Designing a minibinder against an AA1-like protein

The target is an AA1-like domain-containing protein from Leotiomycetes fungi, possibly a single domain of a larger chain.

Target sequence: MRPNILLALLSSTSIATATTFTAFPTTLTCNLASGTATFTTSELESIASAGVKETPFEKSASNTGSGRCQKINLPYYSSDLGKGAGQLYFVYDSKAKNIEFCTADTPSLTGGYPDTCDF

The starting binder, 75 residues long: QKIFPLRAKGKSYEENKAILEKQLEQSSNEKFKKLLKELIEQMEENKENYEEVVQAFFAQASLPEKTMLAHLLYQ

Folding the sequences together gives this model.
Amino acid sequence: MRPNILLALLSSTSIATATTFTAFPTTLTCNLASGTATFTTSELESIASAGVKETPFEKSASNTGSGRCQKINLPYYSSDLGKGAGQLYFVYDSKAKNIEFCTADTPSLTGGYPDTCDF
Amino acid sequence: QKIFPLRAKGKSYEENKAILEKQLEQSSNEKFKKLLKELIEQMEENKENYEEVVQAFFAQASLPEKTMLAHLLYQ
Repeated sequence: MRPNILLALLSSTSIATATTFTAFPTTLTCNLASGTATFTTSELESIASAGVKETPFEKSASNTGSGRCQKINLPYYSSDLGKGAGQLYFVYDSKAKNIEFCTADTPSLTGGYPDTCDF
Repeated sequence: QKIFPLRAKGKSYEENKAILEKQLEQSSNEKFKKLLKELIEQMEENKENYEEVVQAFFAQASLPEKTMLAHLLYQ
């Protein structure tokens, strides 16, 4: 065994843990005036992975008004879905490296309220 | 053109203002805090028509800000 080979083996054991995802839907469909926009799990996870590198919308989801992440004491993010579809909302546990899907809504209004995308 | 459903919940001016003031204290989002400060000021200046003030701010808010306002005031 050569010293350089030993160093290479030790460096390969220093790995970052992969981000995990909780409650992301198989399909997200947003209904717009122009038609529907559909997102796969992989697309949503990619959007959320980029979004947690930005400033959260709130430092805690625990004081948001409603949704499945209400009362979760984790940073709350809002990221653009793209395609003019609306916003994706999620929380990030940086210690666990876990992103949890909360909801998504669209600029379309029903009764003065942003429409929730289907998931 | 959309009517924010504030009246349907029966909350008073004071109740709605207190909810917004609490969120202003709790929010970590500087853009949203600026919106809340301006909204509260306009509500105080136009107390008799505060619902129209809320509607106007709602109409111009970003989508995540609209969602927060609706959840705070509709509940």

The target's site spans a loop around Phe57, a helical patch at Asn63, strands carrying Gln87, Tyr89 and Asp105, and a loop running to Pro114. All structures here are computed, and every binding outcome is inferred from them rather than measured. Swaps are made in the binder, always on the current lead, the best design so far.

Problem: Is Gln26Asn bad news for binding?

Solution: No, predicted binding rises, and this design becomes the current lead. Gln26, in the binder's first helix, hydrogen-bonds to target Asn63. Asn26 makes that link through its backbone instead, so the shorter side chain may allow a closer approach.

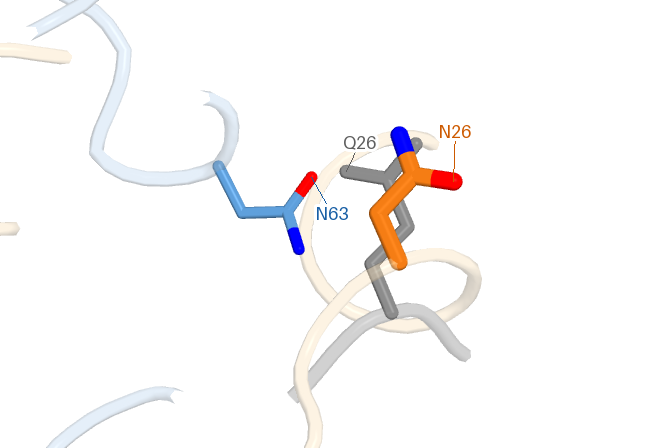
Gln26Asn beside target Asn63, with the old side chain gray, the new one orange and the target blue. The close-ups each come from a single predicted structure, whose polar contacts are dashed; a bond that most other predictions lack is treated as absent in the text.

Problem: If the binder carried Arg7Lys, would it bind more strongly?

Solution: No, predicted binding stays about the same, and the swap is dropped. Arg7, in a binder loop, only grazes target Tyr113, and lysine makes no lasting contact, so little is at stake.

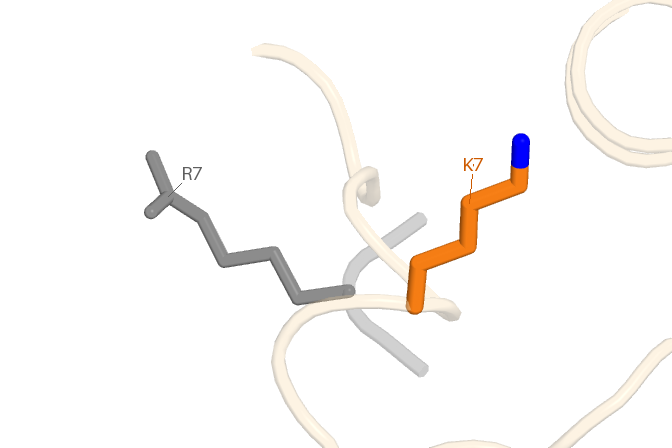
Arg7Lys, with the old binder overlaid on the new pose and no target residue close enough to draw.

Problem: Does Gln23His/Leu63Tyr/Glu65Pro compromise recognition of the target?

Solution: Yes, predicted binding is far worse, with no reliable placement of the binder. In the current lead, Gln23 hydrogen-bonds to the backbone of target Asn63. In the fourth helix, Leu63 nestles among target Gly86, Gln87, Asp105, Thr106, Pro107 and Pro114, while Glu65 rests on target Phe57. Tyrosine may crowd that niche and proline may distort the helix, but their effects cannot be separated.

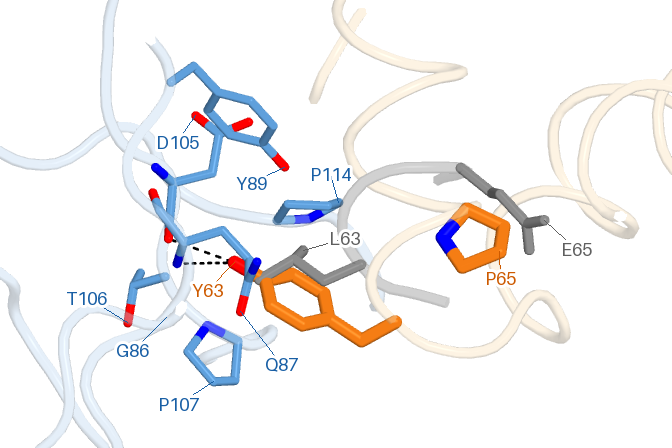
Leu63Tyr/Glu65Pro near target Gln87, Asp105, Pro107 and Pro114.

Problem: Is Leu63Asn/Glu65Phe/Thr67Ile worth synthesizing for tighter binding?

Solution: Probably not, as predicted binding looks unchanged, and the current lead stands. The binder's new Asn63 retains only target Gln87 and Pro107, and Phe65 still touches target Phe57. Ile67 gives up threonine's hydrogen bonds to target Tyr89 and Asp105 but lies against both, as well as Gln87, Thr106 and Pro107. It may make up for some of the packing that leucine supplied.

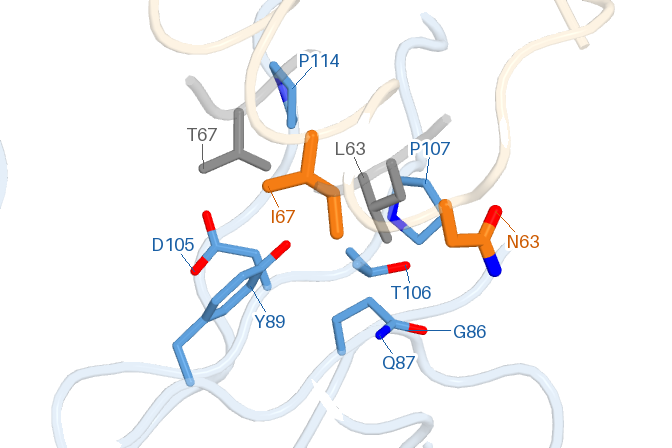
Leu63Asn/Thr67Ile among target Gln87, Tyr89, Asp105, Thr106 and Pro107.

Problem: Does the Tyr74Met variant bind more tightly than the current lead?

Solution: No, predicted binding is essentially unchanged, so tyrosine stays. Both side chains lean from the fourth helix onto target Tyr113, suggesting that a sizeable nonpolar surface suffices, with or without a ring.

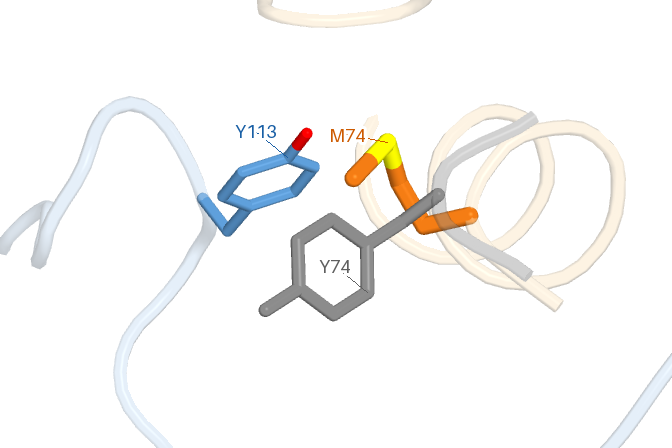
Tyr74Met beside target Tyr113.

Problem: Does binding rise after Leu63Val?

Solution: No, it is predicted to fall sharply. Of leucine's target partners, valine keeps only Gln87. The binder shifts, and its Thr67 loses the hydrogen bond to target Tyr89. Valine, short and branched near the backbone, probably cannot fill the niche, and this time there is no Ile67 to compensate.

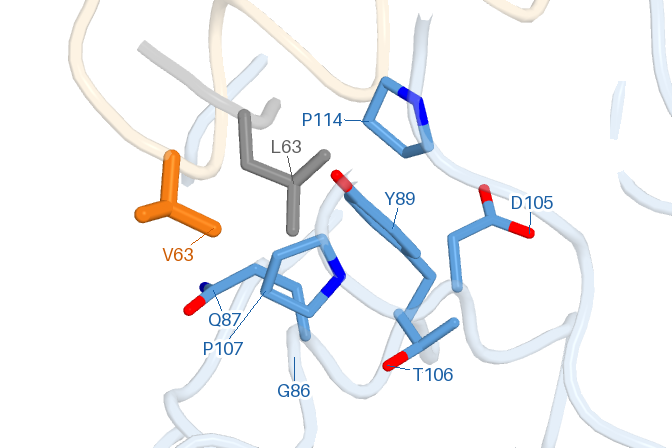
Leu63Val facing target Gly86, Gln87, Asp105, Pro107 and Pro114.

Problem: Is Gln23Arg/Asn26Gly/Ser27Lys bad news for binding?

Solution: Yes, predicted binding suffers badly, and no dependable complex emerges. The replaced residues, in the first helix and the following loop, hydrogen-bond to target Asn63 and Glu58. Glycine may loosen the helix, and the long, charged newcomers may fit poorly, but no single swap can be blamed.

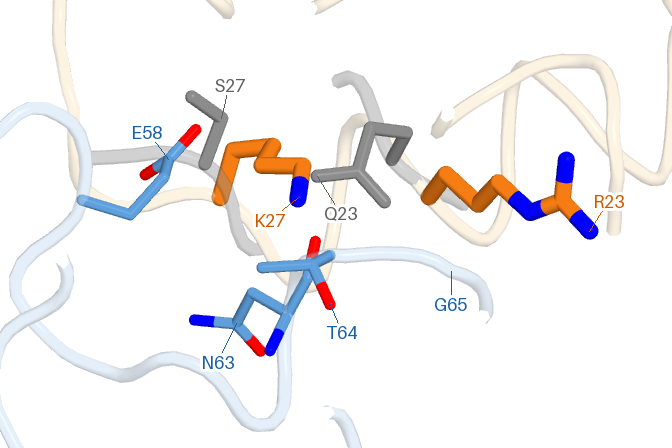
Gln23Arg/Ser27Lys overlaid on the earlier design's pose, near target Glu58, Asn63 and Thr64.

Problem: If the binder carried Gln1Arg/Gln23Asn, would it bind more strongly?

Solution: No, it is predicted to weaken. Binder position 1 makes no lasting contact either way, and Asn23 preserves the hydrogen bond to the backbone of target Asn63. Binder His71 loses its bond to the backbone of target Ser66, but the contacts at the swapped positions do not explain the decline.

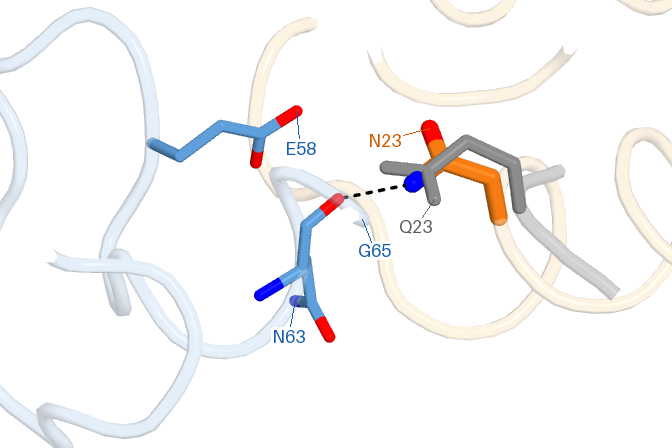
Gln23Asn near target Glu58, Asn63 and Gly65.

Problem: Does Glu65Lys compromise recognition of the target?

Solution: Yes, predicted binding is much weaker. Lysine touches target Phe57 just as glutamate does, yet binder Phe58 leaves target Gly112 and binder His71 lets go of target Ser66. Since neutral phenylalanine is tolerated here alongside other swaps, the added positive charge may be the trouble, though the contacts do not establish this.

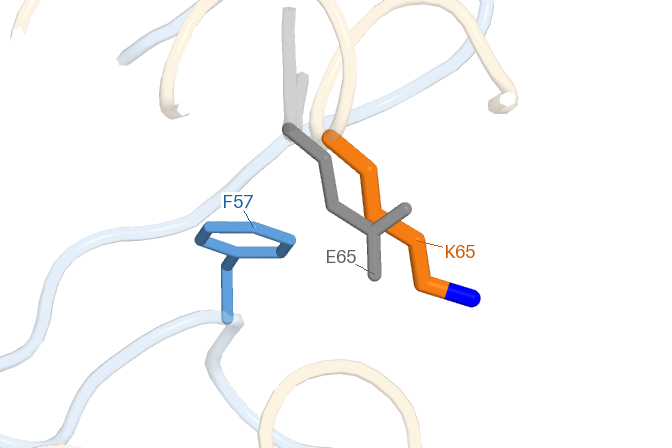
Glu65Lys beside target Phe57.

Problem: Is Ser28Leu/Phe58Tyr/Leu72Asn worth synthesizing for tighter binding?

Solution: Likely yes, as predicted binding improves, and it becomes the current lead. In the binder's loop, Leu28 trades serine's hydrogen bonds to target Glu58 and Lys59 for packing against them and Pro56, plus a backbone-to-backbone bond with target Phe57. In the third helix, Tyr58 stays against target Gly112 and adds a hydrogen bond to its backbone, as a hydroxyl allows. Asn72, like the leucine before it, only brushes the target.

Binder Glu25 and Asn26 now bond to target Lys59 through their backbones, while the hydrogen bonds from binder Gln23, Asn26 and Ser27 to target Asn63 and Glu58 disappear. Better seating of the loop may explain the gain, but the swaps share the credit.

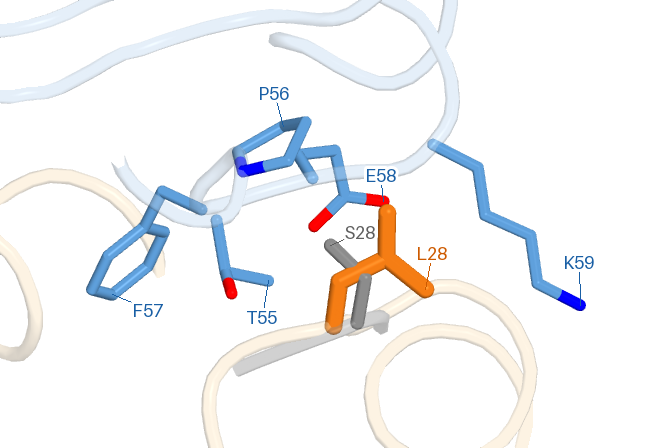
Ser28Leu along target Pro56, Phe57, Glu58 and Lys59, with the old binder overlaid on the new pose.

Problem: Does Pro64Ala/Lys66Thr/Ala70Arg bind more tightly than the current lead?

Solution: No, predicted binding is far weaker, and the binder finds no convincing position. Along the fourth helix, Pro64 sits against target Phe57 and Gln87, Lys66 against target Leu109, and Ala70 against target Tyr113. Shrinking the first two could leave gaps, and arginine may be too large for alanine's place. Any or all could be responsible.

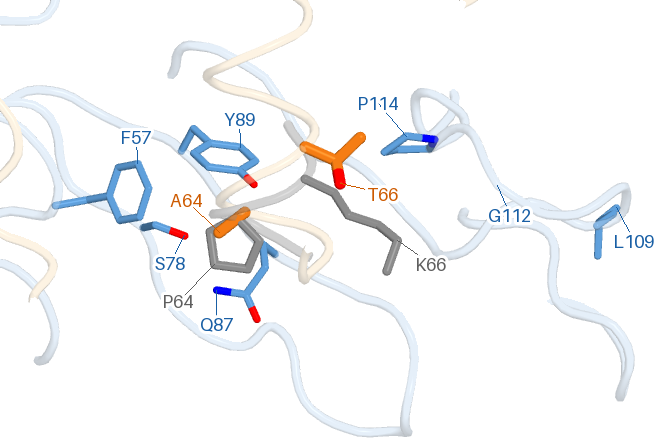
Pro64Ala/Lys66Thr near target Phe57, Gln87 and Leu109.

Problem: Does binding rise after Ser27Thr/Thr67His?

Solution: Yes, it is predicted to rise, giving a new current lead. Where Ser27 hardly meets the target, Thr27 hydrogen-bonds to the backbone of target Phe57. His67 keeps threonine's bond to target Asp105 and its packing on Tyr89, but exchanges the hydrogen bond to Tyr89 for one to target Tyr76, which binder Met68 now also touches. Histidine's polar ring plausibly suits this mix of aromatic and acidic neighbors, although either swap could drive the gain.

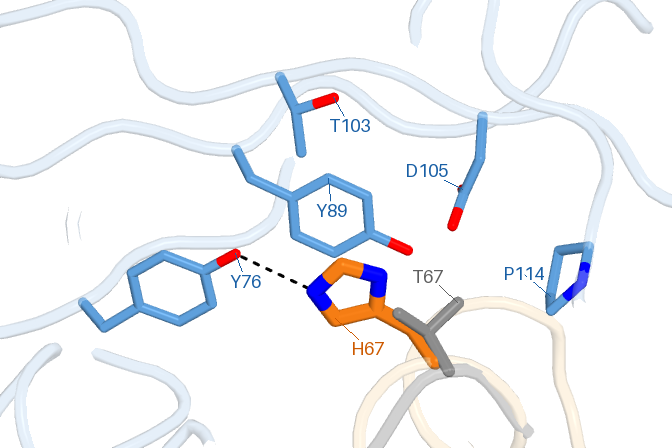
Thr67His among target Tyr76, Tyr89 and Asp105.

Problem: Is Leu6Ile bad news for binding?

Solution: No, the prediction is neutral, and leucine stays. Neither side chain at this binder loop position holds a contact with the target. Binder Gln75 loses its packing against target Ser66, at no evident cost.

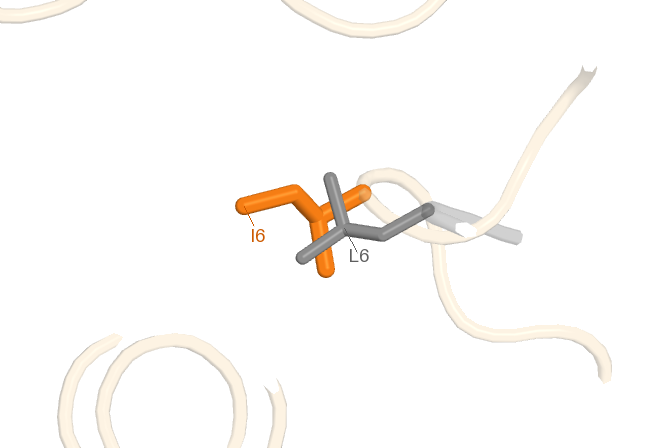
Leu6Ile, with no target residue close enough to draw.

Problem: If the binder carried Asn29Tyr/Tyr58Ala/Asn72Tyr, would it bind more strongly?

Solution: No, it is predicted to weaken greatly. Tyr29 touches target Phe57 as asparagine does, but Ala58 forfeits the hydrogen bond to target Gly112. Asn72, in the current lead, bonds to the backbone of target Asn63 and Thr64, whereas Tyr72 keeps only Asn63. Binder Lys66 also leaves target Leu109. The lost backbone links are plausible causes, though untested separately.

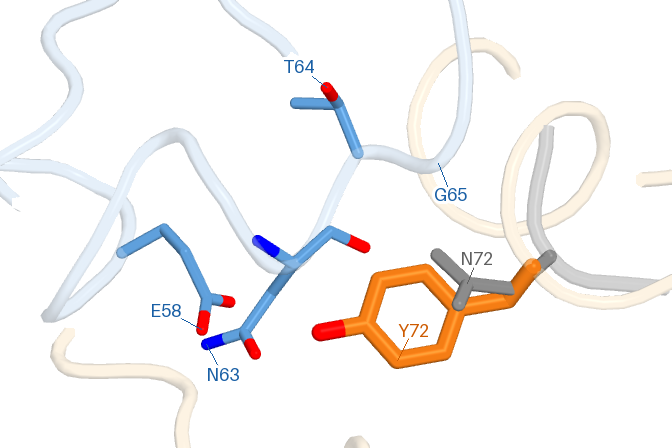
Asn72Tyr near target Asn63, Thr64 and Gly65.

Problem: Does Arg7Lys compromise recognition when made on the current lead?

Solution: No, predicted recognition is about the same, and arginine stays. Neither residue engages the target steadily. Binder Tyr58 gains packing against target Gly112, without apparent benefit.

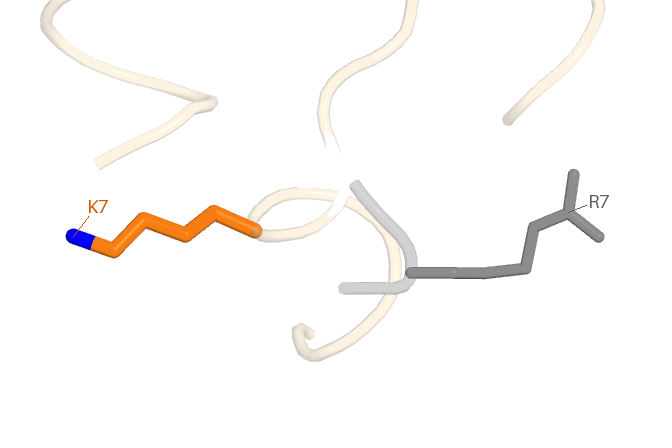
Arg7Lys, with the old binder laid over the new pose and no target residue within drawing range.

Problem: Is Asn29Ser worth synthesizing for tighter binding?

Solution: Probably not, since predicted binding looks unchanged, and the swap is dropped. Both small polar residues touch target Phe57 from the binder's loop, so asparagine's amide seems dispensable.

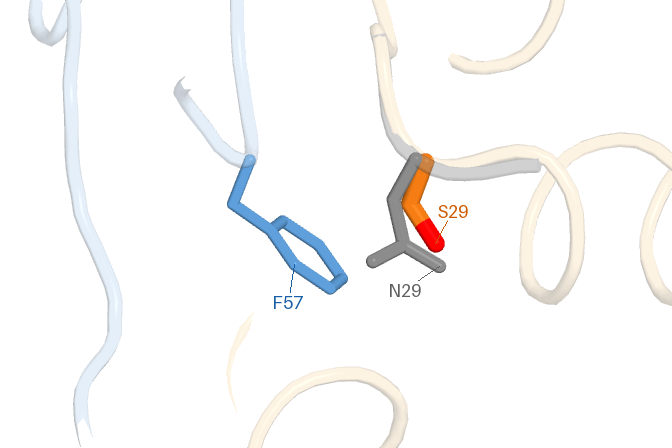
Asn29Ser beside target Phe57.

The best design overall carries Gln26Asn/Ser27Thr/Ser28Leu/Phe58Tyr/Thr67His/Leu72Asn. It is predicted to bind far better than the start, with a confidently modelled interface.

Its sequence: QKIFPLRAKGKSYEENKAILEKQLENTLNEKFKKLLKELIEQMEENKENYEEVVQAFYAQASLPEKHMLAHNLYQ

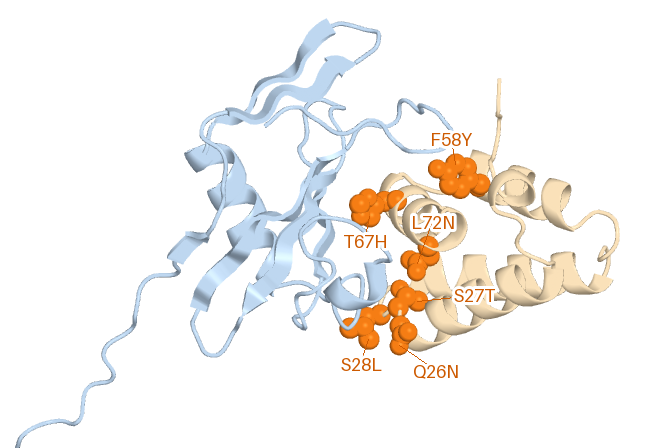
The final complex, with the target pale blue, the binder pale orange and side chains that differ from the start as orange spheres.

The predictions favor a binder whose fourth helix fills the site while a loop follows the target's backbone from Phe57 to Lys59. In that helix they favor Leu63 in the niche by target Gln87 and Pro107, Pro64 and Met68 against target Phe57, a small residue at 70, and tyrosine or methionine at 74 against target Tyr113. For the loop they favor Asn26, Thr27 and a nonpolar Leu28. Polar side chains complete the fit: His67 for target Tyr76 and Asp105, Tyr58 for the backbone of target Gly112, and Asn72 for that of target Asn63 and Thr64. Of the retained swaps, only Gln26Asn is tested alone.

Conservative swaps at binder positions 6, 7 and 29 make little predicted difference. The predictions argue most clearly against valine at 63 and lysine at 65. Less certainly, because these come in groups, they disfavor replacing Gln23, putting proline at 65, shrinking Tyr58, Pro64 or Lys66, and adding bulk at 63, 70 or 72.